Designing a nanobody against a PemK family regulator

The target is a PemK family transcriptional regulator from Bacillales, or possibly one domain of it, and the binder is a nanobody of 124 residues.

Target sequence: MNRYQEYIRQCRANASHGEFFFAKFILPNGVPTERPVFVISDDNDKNDVVICVCTKHPPRDDSEFDYAINIRRKEGSLRTNKIYTVEREQLLNPIRYTIDPDDYTEIINKIKNAIRV

Starting nanobody: QVQLQESGGGLVQAGDSLRLSCAASGRTEDIYAVGWFRQAPGKEREFVAGILLPIDLTHYADFVKGRFTISRDNVKNTVYLQMNSLKPEDTAVYYCAADLVAGFPAREEYFDYWGQGTQVTVSS

In silico complex, binder last:
């Protein structure tokens, strides 16, 4: 195992709240795809993390849960109501992208509101 | 707002060495990773070597087998590819590319900025 592969393995193992990663998913037609995800869990689970999914589409006009993001200078959305538990092995590489600190509370509130009654 | 310029290519004989340079300009403080790729005629562009700048973490394609070394000079904003023991199959246009975001999984789709390329030709 080379140093780069070990670095990525450590990033997956240490993925925690506030970090973005590319992650692999299987589409309904069986085709693998890769999407950015936002890690929201911080529970020391060695196998899994909880994430919100990002999409390449801008925030929907009628959704209170979409938050605008601009990863790789491409418009997209963090969908705070698309919450999933995934295996750490589904994480590919970390993304150097940071939520604007002024918006962080808004994003957390959107996530909380998505699961409230 | 990053520009990249390769230099140092040329015609050499098998067994020779060359050093390629990738000079970066513009908002160079935004560069997270630099990669070298190559494309031979009629083939797909393939990863050669990469460096994650904040921690100087290097990564090489398997075909390199210790023959190439990537390094950098922060003062000159330049990344180098030292190519030793060159073979005819190393003949290609070599490109440098910059990634501002991801930790360079050795895949070209993660690189946003590209140089124009420099030709390396290795004769038998």
């Amino acid at each position: 195992m080379n140093r780069y592969q070990e670095y990525i393995r450590q990033c997956r193992a240490n993925a925690s709240h506030g970090e973005f990663f590319f992650a692999k998913f299987i589409l309904p037609n069986g085709v693998p795809t890769e999407r950015p995800v936002f890690v929201i869990s911080d529970d020391n689970d060695k196998n899994d993390v909880v994430i919100c999914v990002c999409t390449k589409h801008p925030p929907r006009d009628d959704s209170e849960f979409d938050y605008a993001i601009n990863i790789r200078r491409k418009e997209g959305s963090l969908r705070t109501n698309k919450i999933y538990t995934v295996e750490r092995e589904q994480l590919l590489n970390p993304i150097r992208y940071t939520i604007d600190p002024d918006d962080y509370t808004e994003i957390i509130n959107k996530i909380k509101n998505a699961i409230r009654v | 707002q990053v520009q990249l310029q390769e230099s140092g290519g040329g015609l050499v004989q098998a067994g020779d060495s060359l050093r390629l340079s990738c000079a970066a300009s513009g908002r160079t403080e935004d560069i997270y990773a630099v990669g070298w790729f190559r494309q031979a005629p009629g083939k797909e562009r393939e990863f050669v070597a990469g460096i994650l700048l904040p921690i100087d973490l290097t990564h090489y394609a398997d075909f390199v087998k210790g023959r190439f070394t990537i390094s950098r000079d922060n003062v000159k904003n330049t990344v180098y590819l030292q190519m030793n023991s060159l073979k005819p199959e190393d003949t290609a246009v070599y490109y440098c590319a910059a990634d501002l975001v991801a930790g360079f999984p050795a895949r070209e789709e993660y690189f946003d900025y590209w140089g124009q390329g420099t030709q390396v030709t290795v004769s038998s």

Numbering runs sequentially along each chain and follows no antibody scheme. On the target, the starting site includes helical R3, Y4 and Y7, strand residue F22, loop residues R72, R73, I95 and R96, and acidic E34. Of the nanobody's binding loops, CDR1 meets R96, CDR2 lies against the helical residues, and CDR3 spans much of the site. All structures and binding outcomes here are computational predictions, not measured values.

Each round makes replacements in the working design, the best binder so far. Replaced residues always belong to the binder, and the residues they touch belong to the target.

Round 1. V101L, Y110R and D112Q alter CDR3. V101 rests against R72 and I95 and shares a backbone hydrogen bond with R96. Y110 touches F22 and R72 and hydrogen-bonds to E34, while D112 forms a salt bridge with R72. With these replacements, affinity will probably decrease. No reliable pose emerges, but removing an acid and adding an arginine near positively charged R72 may be unfavorable.

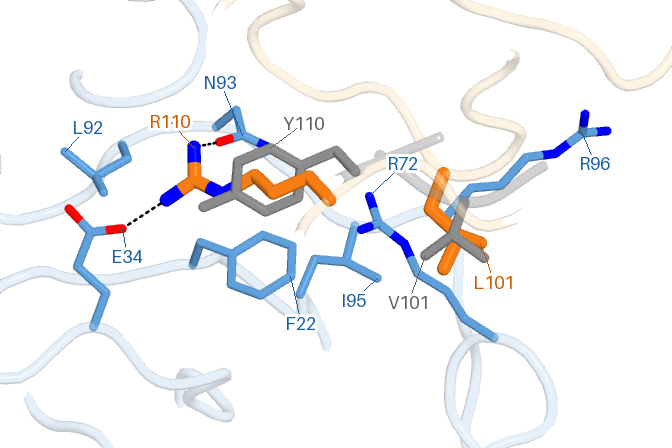
V101L and Y110R near target F22, E34, R72 and I95, with old side chains gray, new ones orange and target residues blue. Here and below, any dashes link polar atoms that lie close in one sampled model; the description keeps to bonds found in a majority of the models.

Round 2. D30Y, I31T and Y32R alter CDR1, where the D30 backbone hydrogen-bonds to R96, I31 grazes it and Y32 lies against it. Introduced into the binder, they compromise predicted affinity. The variant cannot be placed with confidence, though an arginine at position 32 could repel R96.

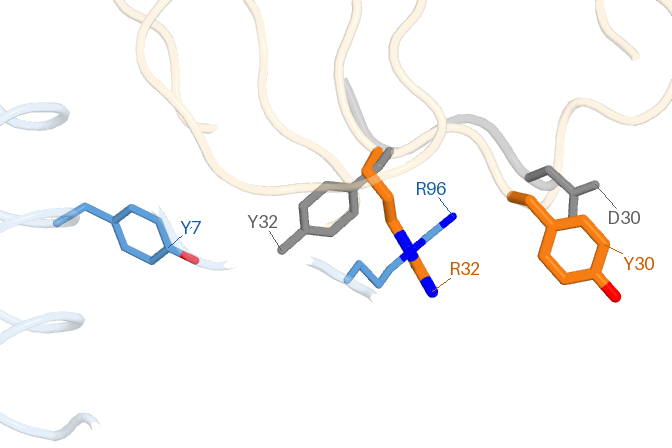
Y32R and D30Y, overlaid on the earlier pose, near target Y7 and R96.

Round 3. R107Y replaces a CDR3 arginine that forms a salt bridge with E34. In silico, it should lower affinity. The new pose is uncertain, but tyrosine carries no positive charge, so the lost pairing with E34 is a plausible cause.

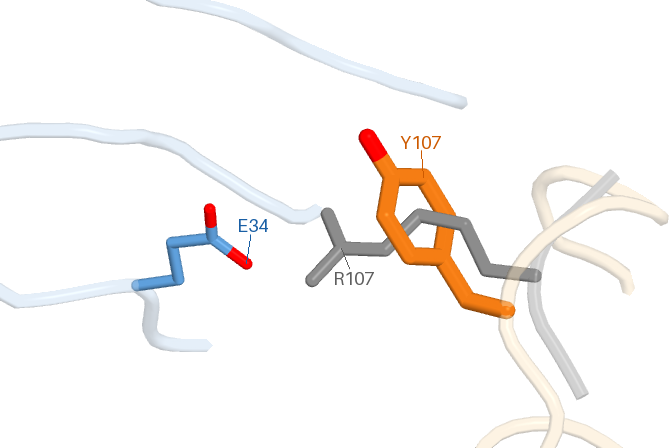
R107Y beside target E34.

Round 4. L52I in CDR2 joins R107L and Y110T in CDR3. L52 touches Y7, R107 pairs with E34, and Y110 meets F22, E34 and R72. After these changes, affinity will probably fall. No dependable pose is available, although losing both the charge and the ring may leave CDR3 poorly anchored.

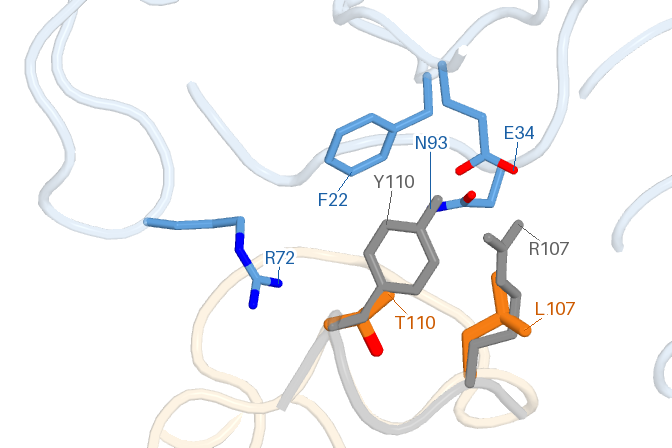
Y110T and R107L, overlaid on the earlier pose, near target F22, E34, R72 and N93.

Round 5. A106P changes a CDR3 residue with no lasting target contact. Once introduced, it greatly improves predicted affinity, and the variant becomes the working design. Proline makes no lasting contact either, but the pose shifts. Binder D30 trades its backbone hydrogen bond to R96 for packing there and bonds to T98, the I31 backbone bonds to R96, and L52 and L57 leave Y7. Proline restricts backbone rotation, so it may hold CDR3 in a shape that suits the site.

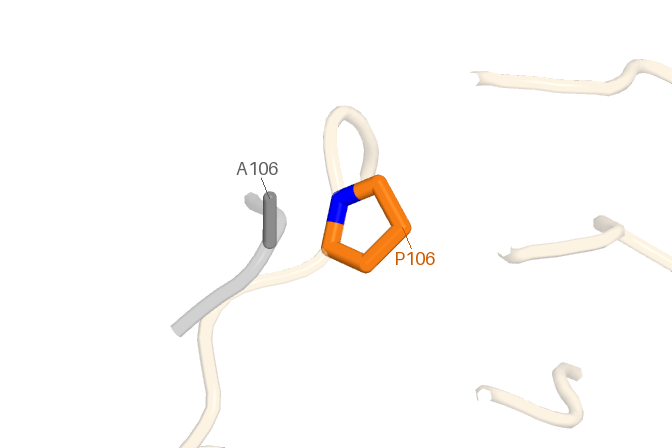
A106P, with the old binder overlaid on the new pose.

Round 6. D30Y in CDR1 accompanies L100F and V101I in CDR3. D30 touches R96 and hydrogen-bonds to T98, L100 pairs backbones with R96, and V101 sits among F22, R72, N93 and I95. In silico, the set should weaken binding. Y30 touches R96 and T98 without hydrogen bonding, F100 adds packing against R96, I101 loses N93, and binder Y32 loses I95. Added bulk may be a poor trade for those interactions, though no replacement is isolated.

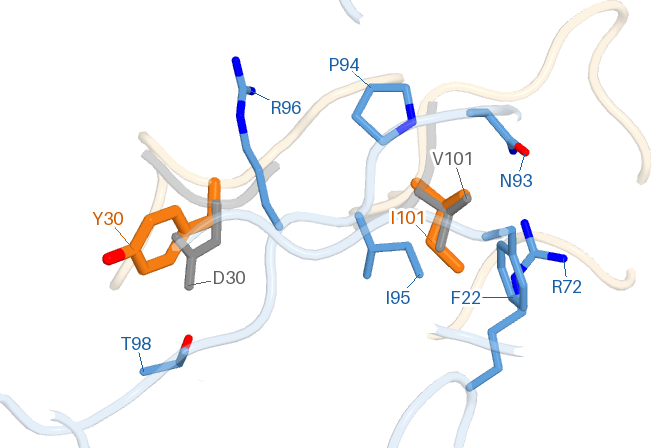
V101I and D30Y with target F22, R72, I95, R96 and T98.

Round 7. P54T in CDR2 comes with G103R and D112E in CDR3. P54 rests on Y7, G103 skims Y4, R72 and N93, and D112 packs and hydrogen-bonds along R72 and R73. With all three, affinity will probably decrease. T54 adds a hydrogen bond to Y7, R103 brings positive charge near R72, and E112 loses the bond to the R72 backbone. Binder Y32 leaves Y7, while D99 loses its salt bridge and Y110 its packing with R72. Disturbance around Y7 or R72 could be responsible.

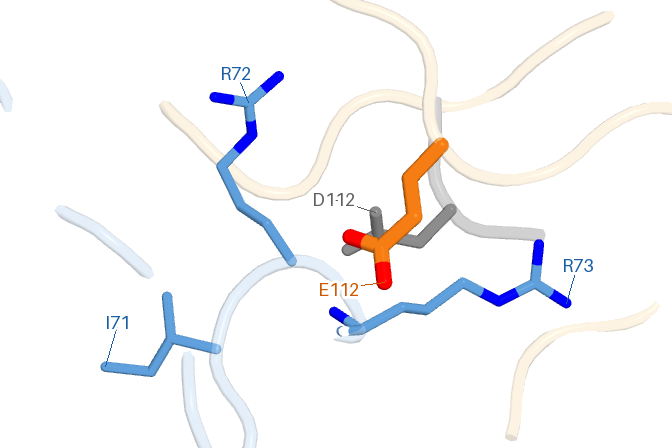
D112E beside target I71, R72 and R73.

Round 8. Y32G removes a CDR1 ring that lies against Y7, P94, I95 and R96. Introduced alone, it severely compromises modelled affinity. Glycine only brushes R96, and binder A102 loses its packing and backbone bond with P94, although L52 regains Y7. The tyrosine probably bridges the target's helix and loop while supporting CDR3.

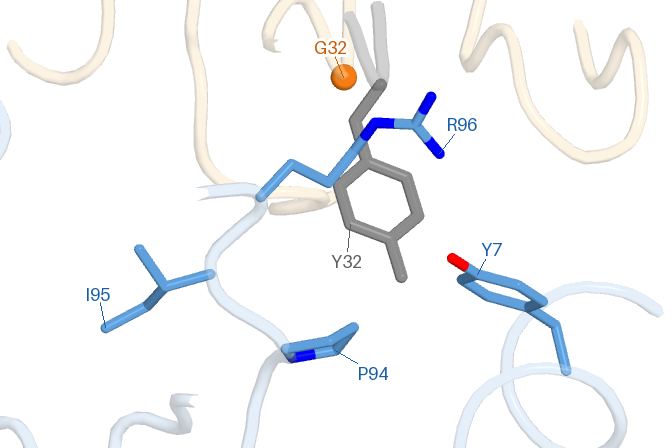
Y32G with target Y7, P94, I95 and R96.

Round 9. V101M replaces the CDR3 valine among F22, R72, N93 and I95. In silico, it should reduce affinity. Methionine keeps F22 and R72 but loses N93 and I95, and other CDR3 contacts rearrange around R72 and R73. A compact, branched side chain seems to fit here better than a long, flexible one.

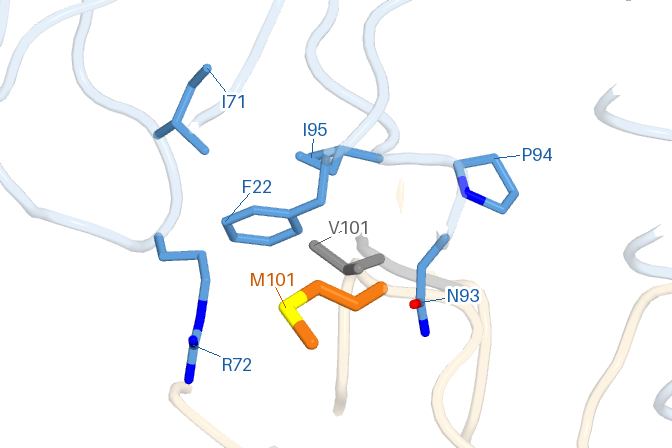
V101M among target F22, R72, N93 and I95.

Round 10. L57F enlarges a CDR2 leucine that rests on Y4. With this replacement, affinity will probably drop sharply. Phenylalanine touches both R3 and Y4, while binder D112 loses its packing against R73. These modest contact changes do not explain so large an effect.

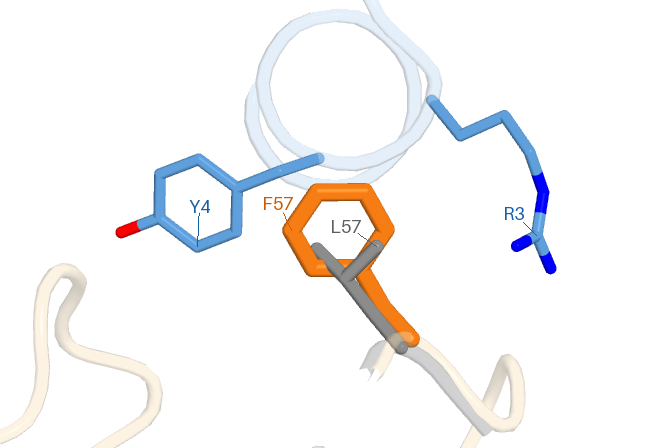
L57F beside target R3 and Y4.

Round 11. Y32L in CDR1 joins V101Q and D112Q in CDR3. Y32 spans Y7 and P94 to R96, V101 meets F22, R72, N93 and I95, and D112 holds R72 and R73. Introduced together, they give a lower computed affinity. L32 keeps only R96, Q101 hydrogen-bonds to R72 but loses N93, and Q112 gains bonds to N70. Binder I31 loses its bond to R96, and D99 its salt bridge with R72. The new polar contacts may not make up for these losses.

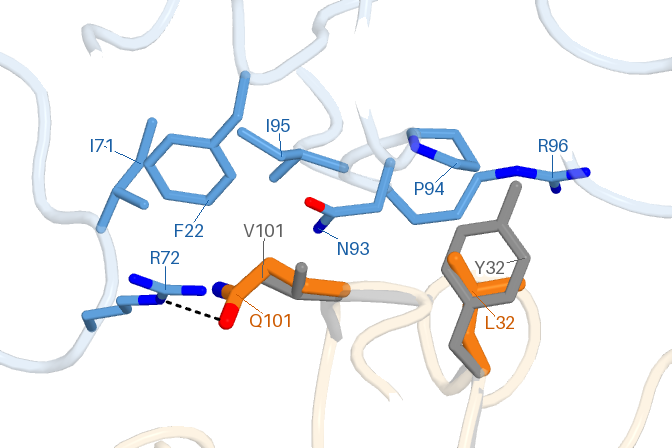
V101Q and Y32L with target F22, R72 and N93 to R96.

Round 12. I31V, L52Y and F111I change one residue in each binding loop. The I31 backbone bonds to R96, L52 rests on Y4, and F111 grazes R73. In silico, they should lower affinity greatly. Without a trustworthy pose, contacts offer no explanation, though a tyrosine at position 52 might crowd the target's helix.

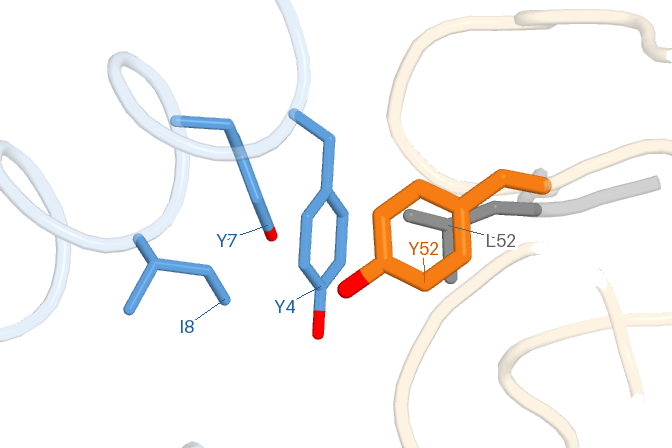
L52Y near target Y4, Y7 and I8.

Round 13. P54A in CDR2 accompanies Y110E and Y113F in CDR3. P54 lies against Y7 and Y110 against R72, while Y113 just reaches R73. With this set, affinity will probably decrease steeply. A54 keeps Y7 and E110 adds a salt bridge with R72, but F113 has no lasting contact and binder D112 loses its bond to the R72 backbone. The contacts leave the size of the drop unexplained, and a new salt bridge is evidently no guarantee of progress.

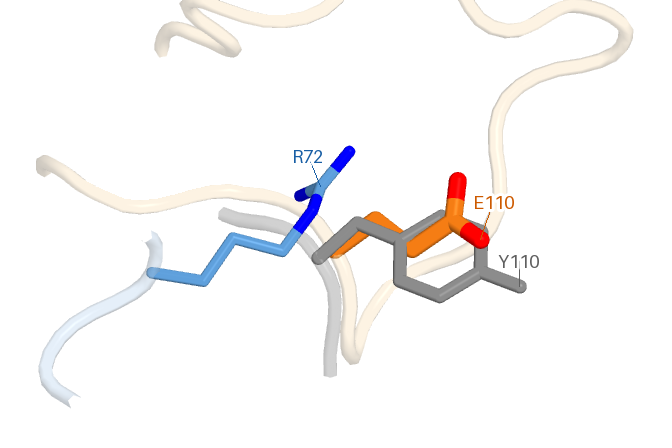
Y110E beside target R72.

Round 14. D56N neutralizes a CDR2 aspartate that only skims R3. Introduced into the binder, it leaves predicted affinity about the same and is not carried forward. Asparagine makes equally little contact, which suggests that this charge matters little.

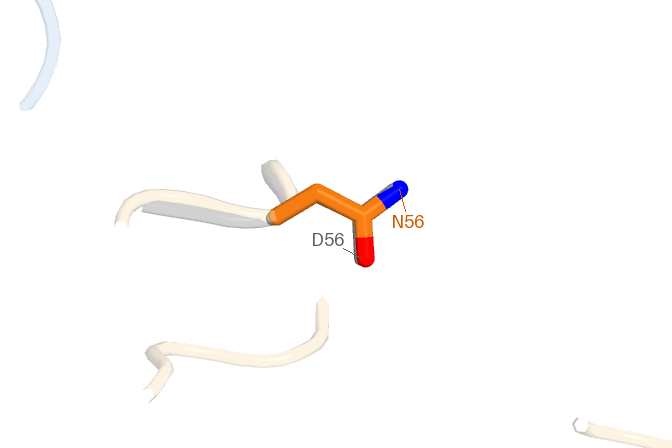
Close-up of D56N.

Round 15. L100G, G103R and E108L alter CDR3. L100 pairs backbones with R96, G103 skims Y4, R72 and N93, and E108 has no regular partner. In silico, they should raise affinity, and all three join A106P in the working design. G100 keeps the backbone bond, R103 sits near the like charge of R72, and L108 has no regular partner either. Binder A102 gains a backbone bond to N93, Y113 settles against R73, and D112 trades its bond to the R72 backbone for a salt bridge. D99 loses its salt bridge and Y110 its packing with R72. Glycine may let the loop settle more favorably, but the credit belongs to the set.

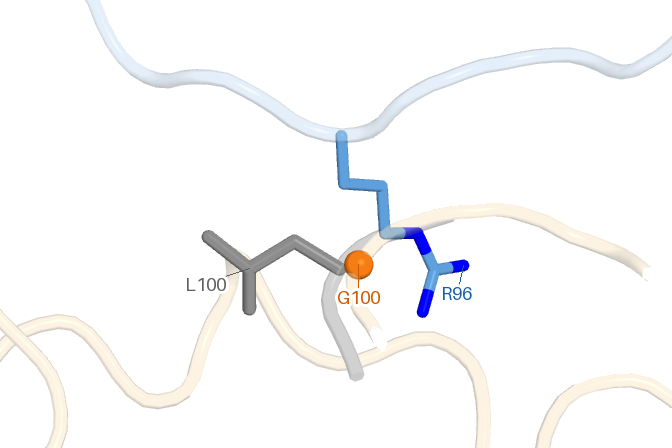
L100G beside target R96.

Round 16. L52D in CDR2 comes with F104Y and Y113F in CDR3. L52 and F104 rest on Y4, and Y113 on R73. Introduced together, they badly compromise predicted affinity. Both new rings keep their partners, but D52 hardly reaches Y4, binder Y32 loses P94 and I95, and L57 loses R3. A charged group in the hydrophobic patch around Y4 is a likely cause, though it is not tested alone.

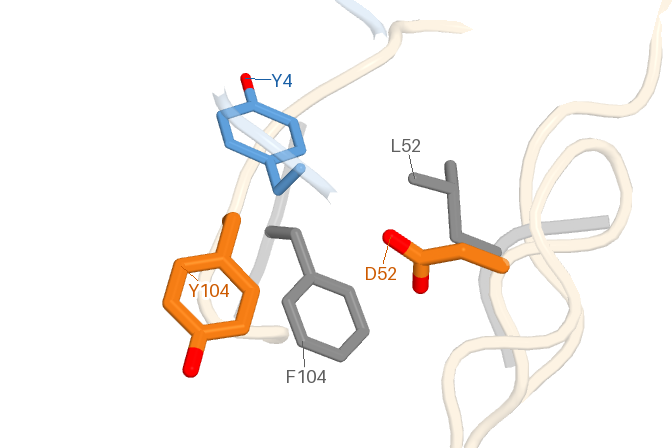
F104Y and L52D beside target Y4.

The best design overall comes from round 15 and carries L100G, G103R, A106P and E108L. It is predicted to bind far better than the starting nanobody, with a confidently modelled interface.

Final nanobody: QVQLQESGGGLVQAGDSLRLSCAASGRTEDIYAVGWFRQAPGKEREFVAGILLPIDLTHYADFVKGRFTISRDNVKNTVYLQMNSLKPEDTAVYYCAADGVARFPPRLEYFDYWGQGTQVTVSS

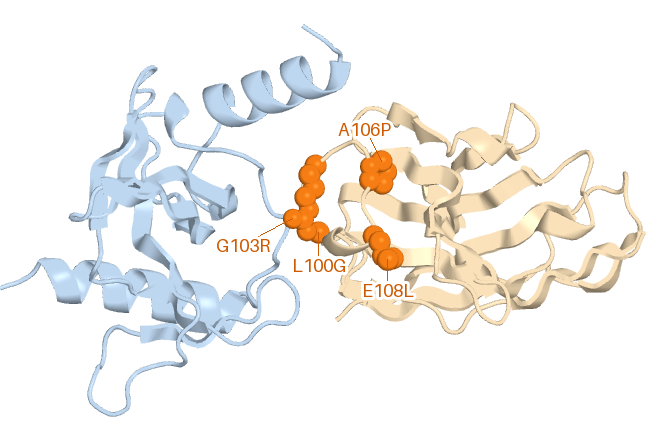
The whole final complex, with the target pale blue, the binder pale orange and the side chains that differ from the start as orange spheres.

The predictions favor a binder that covers the target's helix with hydrophobic side chains and follows its loops with hydrogen bonds. Binder L52, P54, I55, L57 and F104 cover target R3, Y4 and Y7. A tyrosine at binder position 32 links that helix to target P94 to R96, and a compact valine at 101 fits between target F22 and I95. The backbones of binder I31, G100 and A102 bond to the loop from N93 to R96, so position 100 needs no side chain for that task.

At the edges, binder D30 hydrogen-bonds to target T98, R27 pairs with target D100, and D112 and Y113 engage target R72 and R73. Proline is favored at binder position 106, probably for loop shape. R107 appears to matter in the starting pose, but its salt bridge is absent from the final interface.

The predictions argue against removing the ring at binder position 32, enlarging 57 to phenylalanine or lengthening 101 to methionine. Less certainly, because the evidence comes from combined replacements, they also disfavor a charge or a large ring at 52 and a longer side chain at 112.